The target was RNA polymerase subunit sigma-70 from Bacteroidota.

Target sequence: MKHNTQLLSADELTYHVRACAQNSRESQKIIYSSFYGYAMAVCDRYANKQEDAVEILNDGFLKIFKEIHRYEPAYADVASSFKGWLRKIMVYTAIDHFRKNHKHHLVSSMETVVYEVPGVNDTALDKISYDEIIRSVQELSPGYRTVFNLFVVEGLSHEEIANHLGISTGTSKSNLSKARRQLQKILFKHHQIQVARNAV

Starting binder: SEEREREIARLGKREIELERKIFKLKNIRVILVIIWGGGNEDAMSPSAKRLLRRIERAIREAQREERRTRREYERVKA

In silico complex, binder last:
């Protein structure tokens, strides 16, 4: 089996985290497999293709195992504390990948004012699948996708995003606005295609 | 026993699936508020609000199932 998923009790997680801090490869394998699904759910939103998401995920786990000796639980709930720390590292890894490969896709010009695009029909909203929404985020340009995920999903302020990406707060705000508009356009296009296929 | 170990594995797998489902649904909730509310739930149309409430119900149902599954997992494992 490619990913031998295990649910870890609080004691098992604590043991394997400590063992990973001592470079136990067996415990690294157990942590990787146990949190792969969660980590992939974090990384998927930052990439258009699965192989890019897997690259982010694997780079993130390398950082996790390098830094795990410094890990201190933030909460009494051991699993939630570890997931929170893991999520932060995955998000920072996704930011690093964006800066390395896609930084120039962020638009800073005032001439890139967001245009009004027809919204999705209200009656069509009942038919939008949850998977369609996630795929629409994945279809965003890399800059819009990154700003959108950081602001909307991770809850970062525009100032925090600006600092992480090396851009102005104005650029962060404009890219969020454009990301929202592009998502509306993508979802509208998807429903137009769906209606055309169902027509006689 | 081997039967007990299979049940532990089944419950553990289901627990992880539910945690992923809850995480995904919560992300979809916040995405919808941005797309159709601009970050303000009160600005959403009636049909967008109906979709939001369906997602919220799905989250609560998945959370209840997750808690039941975790309790059963711990019971069988003990």
């Amino acid at each position: 089996m490619k990913h031998n998923t295990q649910l870890l009790s609080a004691d098992e997680l604590t043991y394997h985290v400590r063992a990973c801090a001592q470079n136990s490869r067996e415990s690294q394998k157990i942590i990787y497999s146990s949190f792969y699904g969660y980590a992939m759910a974090v990384c998927d939103r930052y990439a258009n293709k699965q192989e890019d998401a897997v690259e982010i995920l694997n780079d993130g786990f390398l950082k996790i195992f390098k830094e795990i000796h410094r890990y201190e639980p933030a909460y009494a709930d051991v699993a939630s504390s570890f997931k929170g720390w893991l999520r932060k590292i995955m998000v920072y890894t996704a930011i690093d990948h964006f800066r390395k490969n896609h930084k120039h896709h962020l638009v800073s010009s005032m001439e890139t004012v967001v245009y009004e695009v027809p919204g999705v029909n209200d009656t069509a909203l009942d038919k939008i699948s949850y998977d369609e929404i996630i795929r629409s985020v994945q279809e965003l340009s890399p800059g819009y996708r990154t700003v959108f995920n950081l602001f909307v999903v991770e809850g970062l302020s525009h100032e925090e995003i600006a600092n992480h990406l090396g851009i102005s707060t104005g650029t962060s705000k404009s890219n969020l606005s454009k990301a929202r508009r592009q998502l509306q356009k993508i979802l509208f296009k998807h429903h137009q295609i769906q209606v055309a296929r169902n027509a006689v | 026993s081997e039967e007990r170990e299979r049940e532990i594995a089944r419950l553990g797998k289901r627990e992880i699936e539910l945690e992923r489902k809850i995480f995904k649904l919560k992300n979809i909730r916040v995405i919808l508020v941005i797309i159709w509310g601009g970050g303000n739930e009160d600005a959403m149309s009636p049909s967008a609000k109906r979709l939001l409430r369906r997602i919220e119900r799905a989250i609560r149902e998945a959370q209840r199932e997750e808690r039941r599954t975790r309790r059963e997992y711990e019971r069988v494992k003990a």

All structures and binding outcomes described here were computed, not measured.

## Mutant 1: positions 70 and 77

The binder's second helix received glutamate in place of Arg70, which had grazed target Leu7, and tyrosine in place of Lys77, which had formed a salt bridge with target Glu12. Per the model, the pair probably impaired recognition of the target, so the start remained the running best. The mutant could not be placed reliably on the target. Losing the charge pair may have mattered, but neither swap was tested alone.

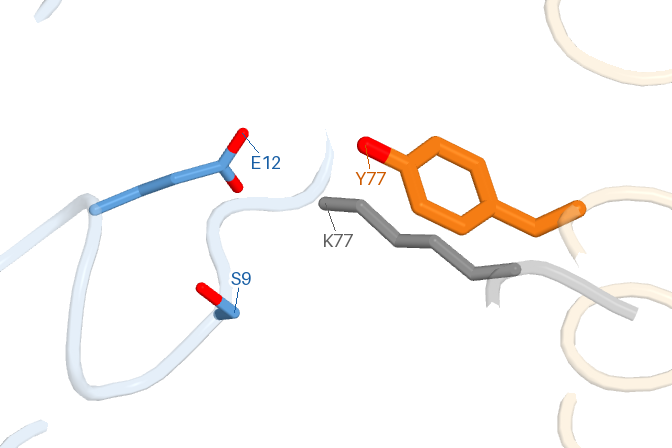
Tyrosine (orange) in place of binder Lys77 (gray), with target Ser9 and Glu12 (blue). The close-ups each come from a single predicted structure, whose polar contacts are dashed; the text follows the consensus of the predictions, so the two can differ.

## Mutant 2: position 30

The binder's first helix took lysine in place of Val30, which had rested against target Val152. With lysine in the sequence, predicted affinity was much higher, and this became the running best. Lys30 hydrogen-bonded to the backbone of target Val153, and binder Asn27 gained contact with the same residue. Lysine's long, amine-tipped side chain probably supplied a bond that valine's could not.

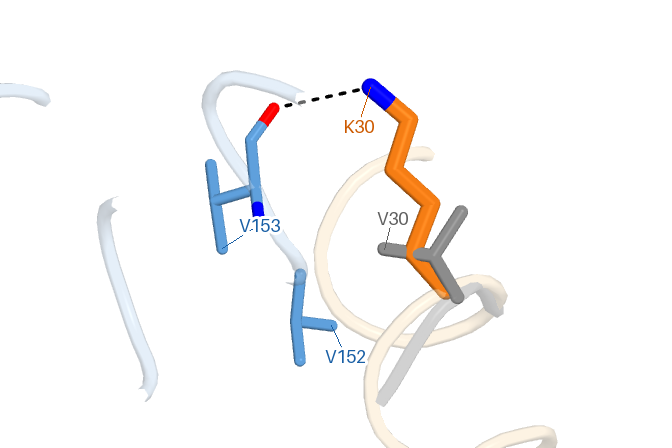
Lysine in place of binder Val30, with target Val152 and Val153.

## Mutant 3: position 55

Next came tyrosine in place of Ile55, a second-helix residue lying against target Tyr130. The computed verdict was an equivalent binder, and the swap was dropped. Tyr55 hydrogen-bonded to the Tyr130 backbone, and binder Lys24 replaced Leu25 against that residue, while binder Ile31 lost target Val137. Gains and losses may have cancelled.

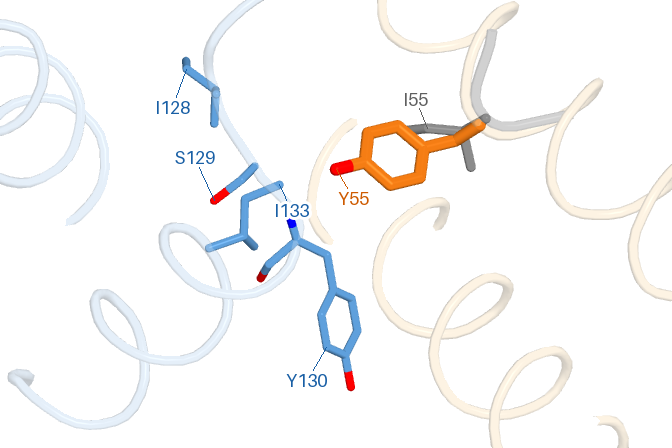
Tyrosine in place of binder Ile55, with target Ile128, Ser129, Tyr130 and Ile133.

## Mutant 4: positions 15 and 20

The first helix received asparagine in place of Glu15, which had touched target Leu7, and histidine in place of Arg20, which had touched target Gly37 and Ala41. In the model, recognition was probably left intact, and neither swap was kept. Asn15 still met Leu7, while His20 met Gly37 and target Tyr38, hydrogen-bonding to the latter's backbone. This looked like an exchange of comparable contacts.

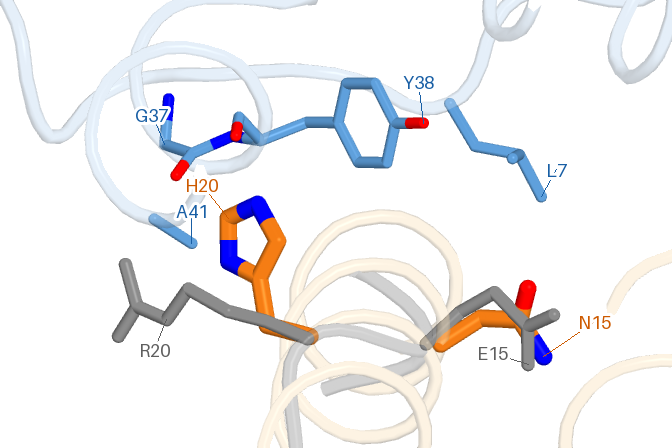
Histidine in place of binder Arg20 and asparagine in place of Glu15, with target Leu7, Gly37, Tyr38 and Ala41.

## Mutant 5: position 30

This mutant put isoleucine in place of Lys30, the binder's link to the backbone of target Val153. Once isoleucine was present, expected affinity was far lower, so lysine stayed. Ile30 leaned on target Val152 as valine had, and both the hydrogen bond and binder Asn27's contact with Val153 disappeared. Hydrophobic contact seemed a poor substitute for the polar link.

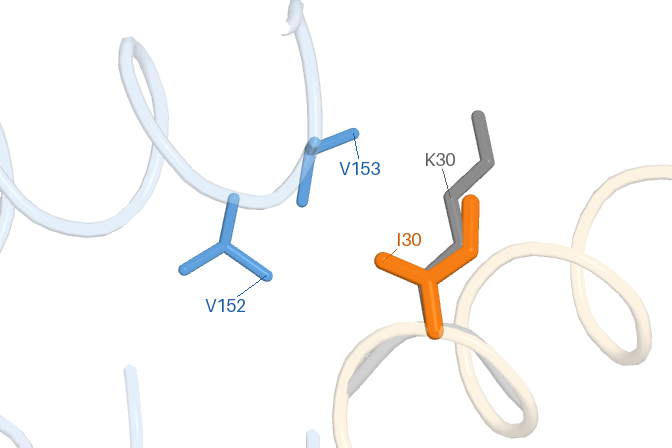
Isoleucine in place of binder Lys30, with target Val152 and Val153.

## Mutant 6: position 15

Methionine went in place of Glu15, which had lain against target Leu7. The predicted verdict was an equivalent binder, leaving the running best unchanged. Met15 also touched Leu7, while binder Trp36 lost target Ile128. Since glutamate, asparagine and methionine all made the Leu7 contact, it probably depended little on charge or polarity.

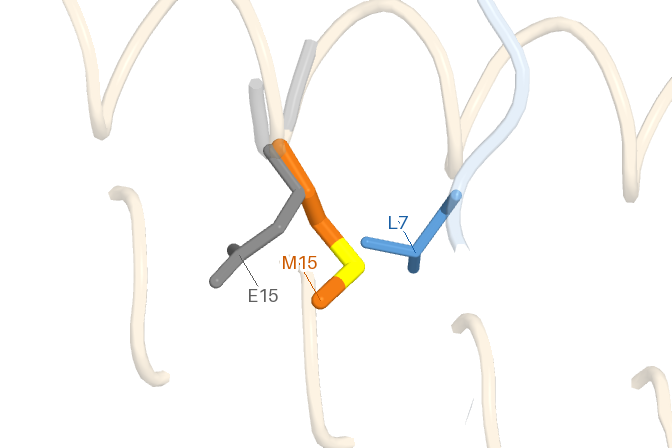
Methionine in place of binder Glu15, with target Leu7.

## Mutant 7: positions 30 and 51

Leucine in place of Lys30, which had bonded to target Val153, came with valine in place of second-helix Leu51, which had skimmed target Leu125. Per the model, recognition was probably badly impaired, and both swaps were discarded. Leu30 hardly reached target Val152 and Val153, and binder Asn27, Ile28 and Trp36 lost contacts, although Val51 settled against Leu125 and binder Arg50 paired with target Asp122. Given mutant 5, losing lysine was the likelier cause.

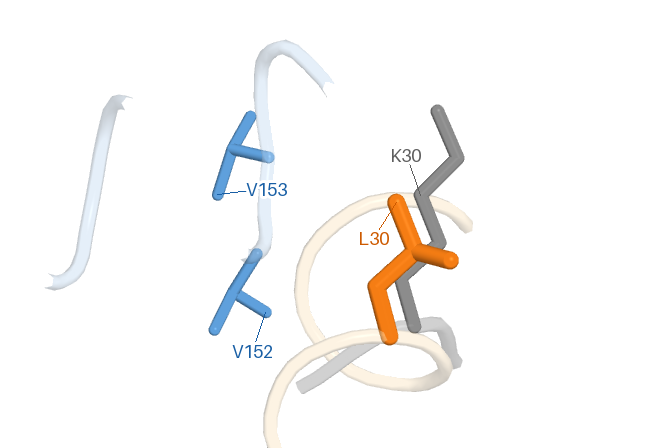
Leucine in place of binder Lys30, with target Val152 and Val153.

## Mutant 8: positions 28 and 31

The first helix took tryptophan in place of Ile28 and tyrosine in place of Ile31. Ile28 had touched target Tyr130, Ile133 and Ile134, and Ile31 had touched target Ile133, Val137, Phe148 and Val153. With both rings present, predicted affinity was about the same, and the isoleucines stayed. Trp28 kept only Tyr130, whereas Tyr31 spread across the hydrophobic patch and hydrogen-bonded to target Arg45 and Asn149. One swap may have offset the other.

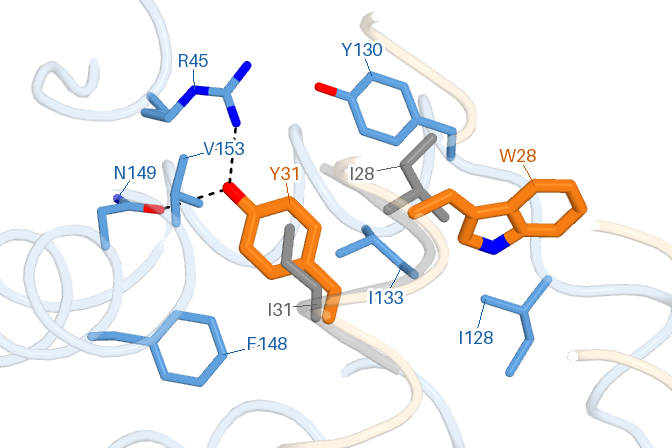
Tyrosine in place of binder Ile31 and tryptophan in place of Ile28, with target residues including Arg45, Tyr130, Ile133, Phe148 and Asn149.

## Mutant 9: positions 36 and 47

Aspartate went in place of first-helix Trp36, which had nestled against target Leu125, Ile128 and Leu187, and isoleucine in place of second-helix Ser47, which had touched target Asp122. The modelled verdict was an impaired binder, which was set aside. Asp36 made a backbone hydrogen bond with target Arg180 but gave up the hydrophobic contacts, while Ile47 touched Asp122 and Leu125. A small charged group probably suited the greasy patch poorly, though its effect was not isolated.

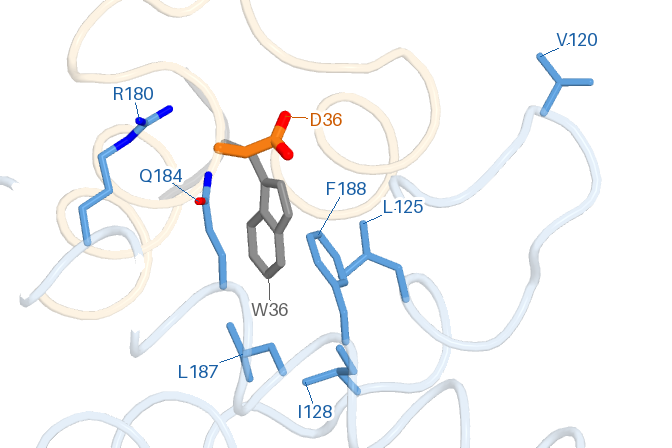
Aspartate in place of binder Trp36, with target residues including Leu125, Ile128, Arg180 and Leu187.

## Mutant 10: positions 47 and 54

The second helix received histidine in place of Ser47, beside target Asp122, and leucine in place of Arg54, which had brushed target Asp126, Ile128 and Tyr130. The model indicated that recognition probably suffered greatly, so neither was kept. His47 still touched Asp122, Leu54 found no lasting partner, and binder Leu25, Asn27 and Ile28 lost contacts. Removing a positive charge near target aspartates may have hurt, as may added bulk at 47, but the local contacts did not explain so large a drop.

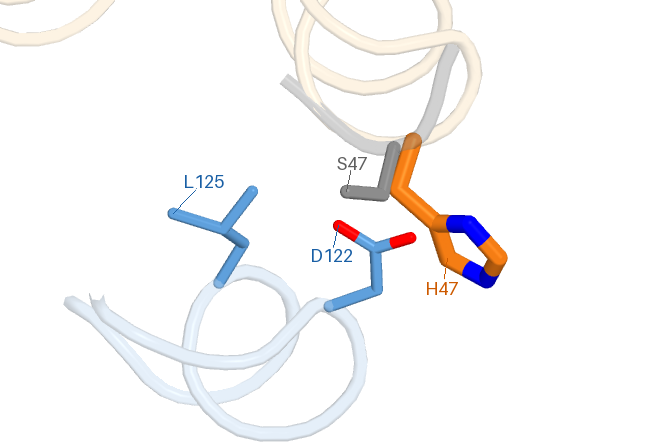
Histidine in place of binder Ser47, with target Asp122 and Leu125.

## Mutant 11: position 20

This mutant carried leucine in place of Arg20, which had lain against target Gly37 and Ala41. Once leucine was in the sequence, computed affinity was higher, giving a new running best. Leu20 touched only Gly37, and binder Ile28 lost target Ile133, so contacts did not explain the gain. This stretch of target helix perhaps preferred a nonpolar neighbor to either arginine or histidine.

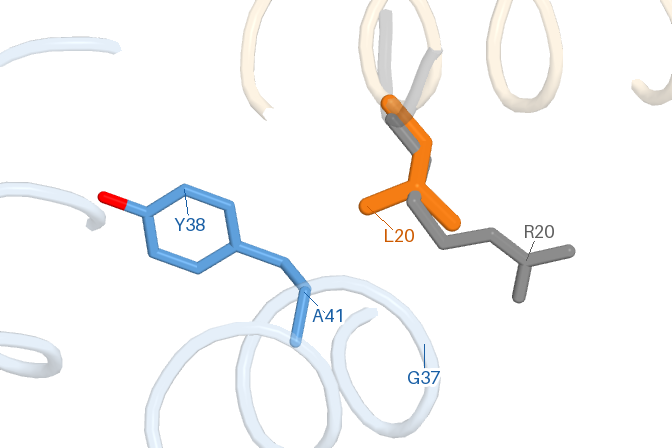
Leucine in place of binder Arg20, with target Gly37, Tyr38 and Ala41.

## Mutant 12: position 50

The second helix took threonine in place of Arg50, which had only just reached target Asp122 and Asp126. The predicted verdict was an equivalent binder, and arginine stayed. Thr50 held no consistent contact, while binder Ile28 regained target Ile133 and binder Trp36 met target Val120. Arginine's glancing contacts had probably contributed little.

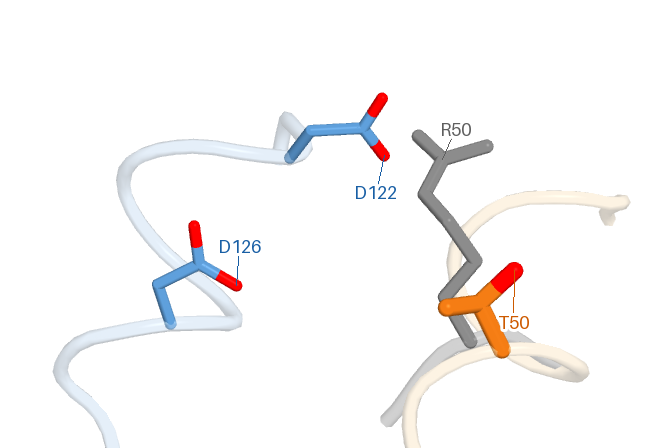
Threonine in place of binder Arg50, with target Asp122 and Asp126.

## Mutant 13: positions 30 and 54

Isoleucine in place of Lys30 accompanied phenylalanine in place of Arg54. In the running best, both old residues hydrogen-bonded to target backbone, Lys30 at Val153 and Arg54 at Asp126 and Ile128. Per the model, recognition was probably severely weakened, and the pair was dropped. Ile30 rested on target Val152, Phe54 had no stable partner, and binder Asn27 and Ile55 lost contacts. Isoleucine alone had caused a large predicted loss earlier, so phenylalanine's share remained unclear.

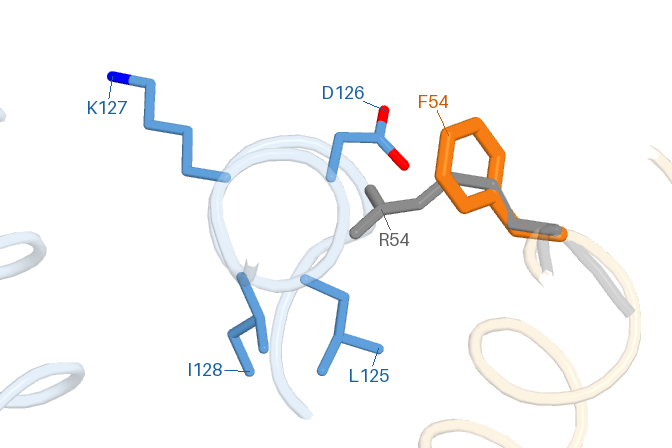
Phenylalanine in place of binder Arg54, with target Leu125, Asp126, Lys127 and Ile128.

## Mutant 14: position 25

Tryptophan went in place of Leu25, a first-helix neighbor of target Tyr130. With this swap, expected affinity was essentially unchanged, and leucine stayed. Trp25 still met Tyr130, which gained binder Lys24 as a partner but lost binder Ile55. The larger ring apparently just redistributed contacts.

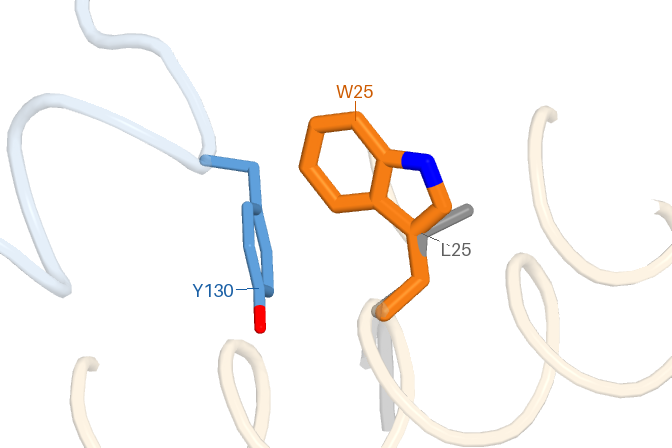
Tryptophan in place of binder Leu25, with target Tyr130.

## Mutant 15: positions 24 and 31

The first helix received leucine in place of Lys24, which had touched target Ala41, and leucine in place of Ile31, which had touched target Ile133, Val137, Phe148 and Val153. The computed verdict was a greatly impaired binder, and the running best stood. Leu24 merely grazed target Arg45 and Ile134, Leu31 lost Val153, and binder Phe23 lost target Ala41 and Val42. Either the lost lysine or the altered branching at 31 could have unsettled the helix's fit.

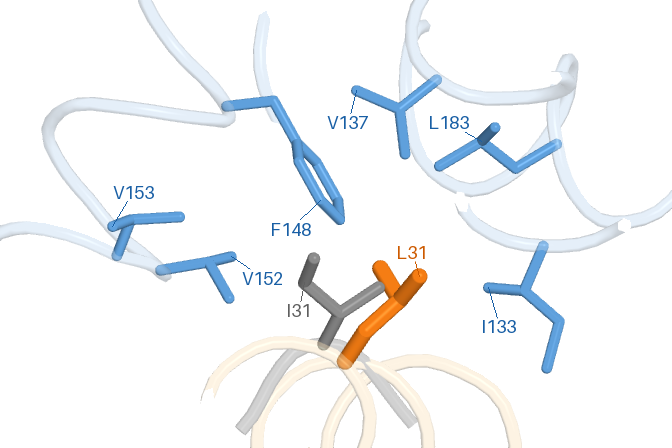
Leucine in place of binder Ile31, with target Ile133, Val137, Phe148, Val152, Val153 and Leu183.

## Mutant 16: positions 34 and 36

The first helix took glutamine in place of Ile34 and phenylalanine in place of Trp36. Ile34 had touched target Phe148 and Val152 and made a backbone hydrogen bond with target Arg180, while Trp36 had met target Leu125, Ile128 and Leu187. Per the model, the pair probably enhanced recognition, and it became the running best. Gln34 preserved isoleucine's contacts, Phe36 kept Leu125 and Leu187, binder Ile28 regained target Ile133, and binder Ser45 hydrogen-bonded to target Asp122. The binder may have seated better, but neither swap could be credited alone.

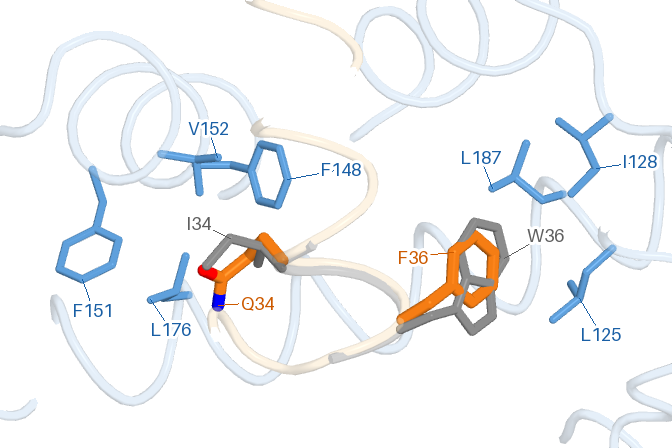
Glutamine in place of binder Ile34 and phenylalanine in place of Trp36, with target residues including Leu125, Phe148, Val152 and Leu187.

The best design overall carried Leu20, Lys30, Gln34 and Phe36. It was predicted to bind far better than the start, with a confidently modelled interface.

Final binder: SEEREREIARLGKREIELELKIFKLKNIRKILVQIFGGGNEDAMSPSAKRLLRRIERAIREAQREERRTRREYERVKA

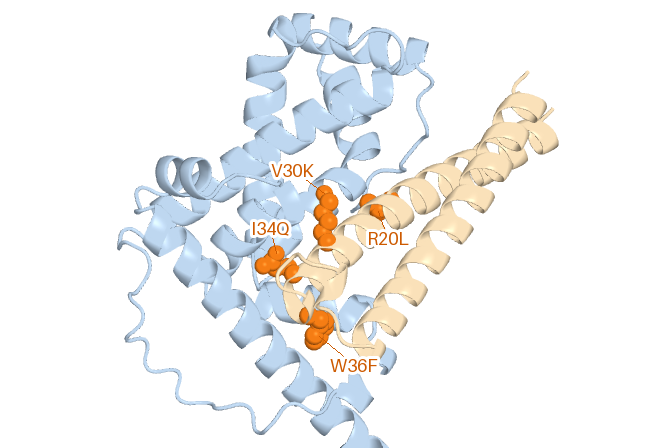
The final complex, with the target pale blue, the binder pale orange and side chains that differ from the start as orange spheres.

The predictions favored a first helix with a largely hydrophobic face: binder Phe23 against target Tyr38, Ala41 and Val42, and binder Ile28 and Ile31 against the patch around target Tyr130, Ile133 and Phe148. The clearest preference was for lysine at binder position 30, reaching the backbone of target Val153. Leucine was favored at 20, as was glutamine at 34 together with phenylalanine at 36. On the second helix, the predictions supported keeping small, polar Ser47 and positive Arg54 near target Asp122 and Asp126.

Binder positions 15, 25, 50 and 55 tolerated the swaps tried without predicted gain. The main thing to avoid was an aliphatic residue at 30. On the less certain evidence of paired swaps, the predictions also disfavored aspartate at 36, bulkier residues at 47, hydrophobic residues at 54, leucines at both 24 and 31, and removing the positive charges at 70 and 77.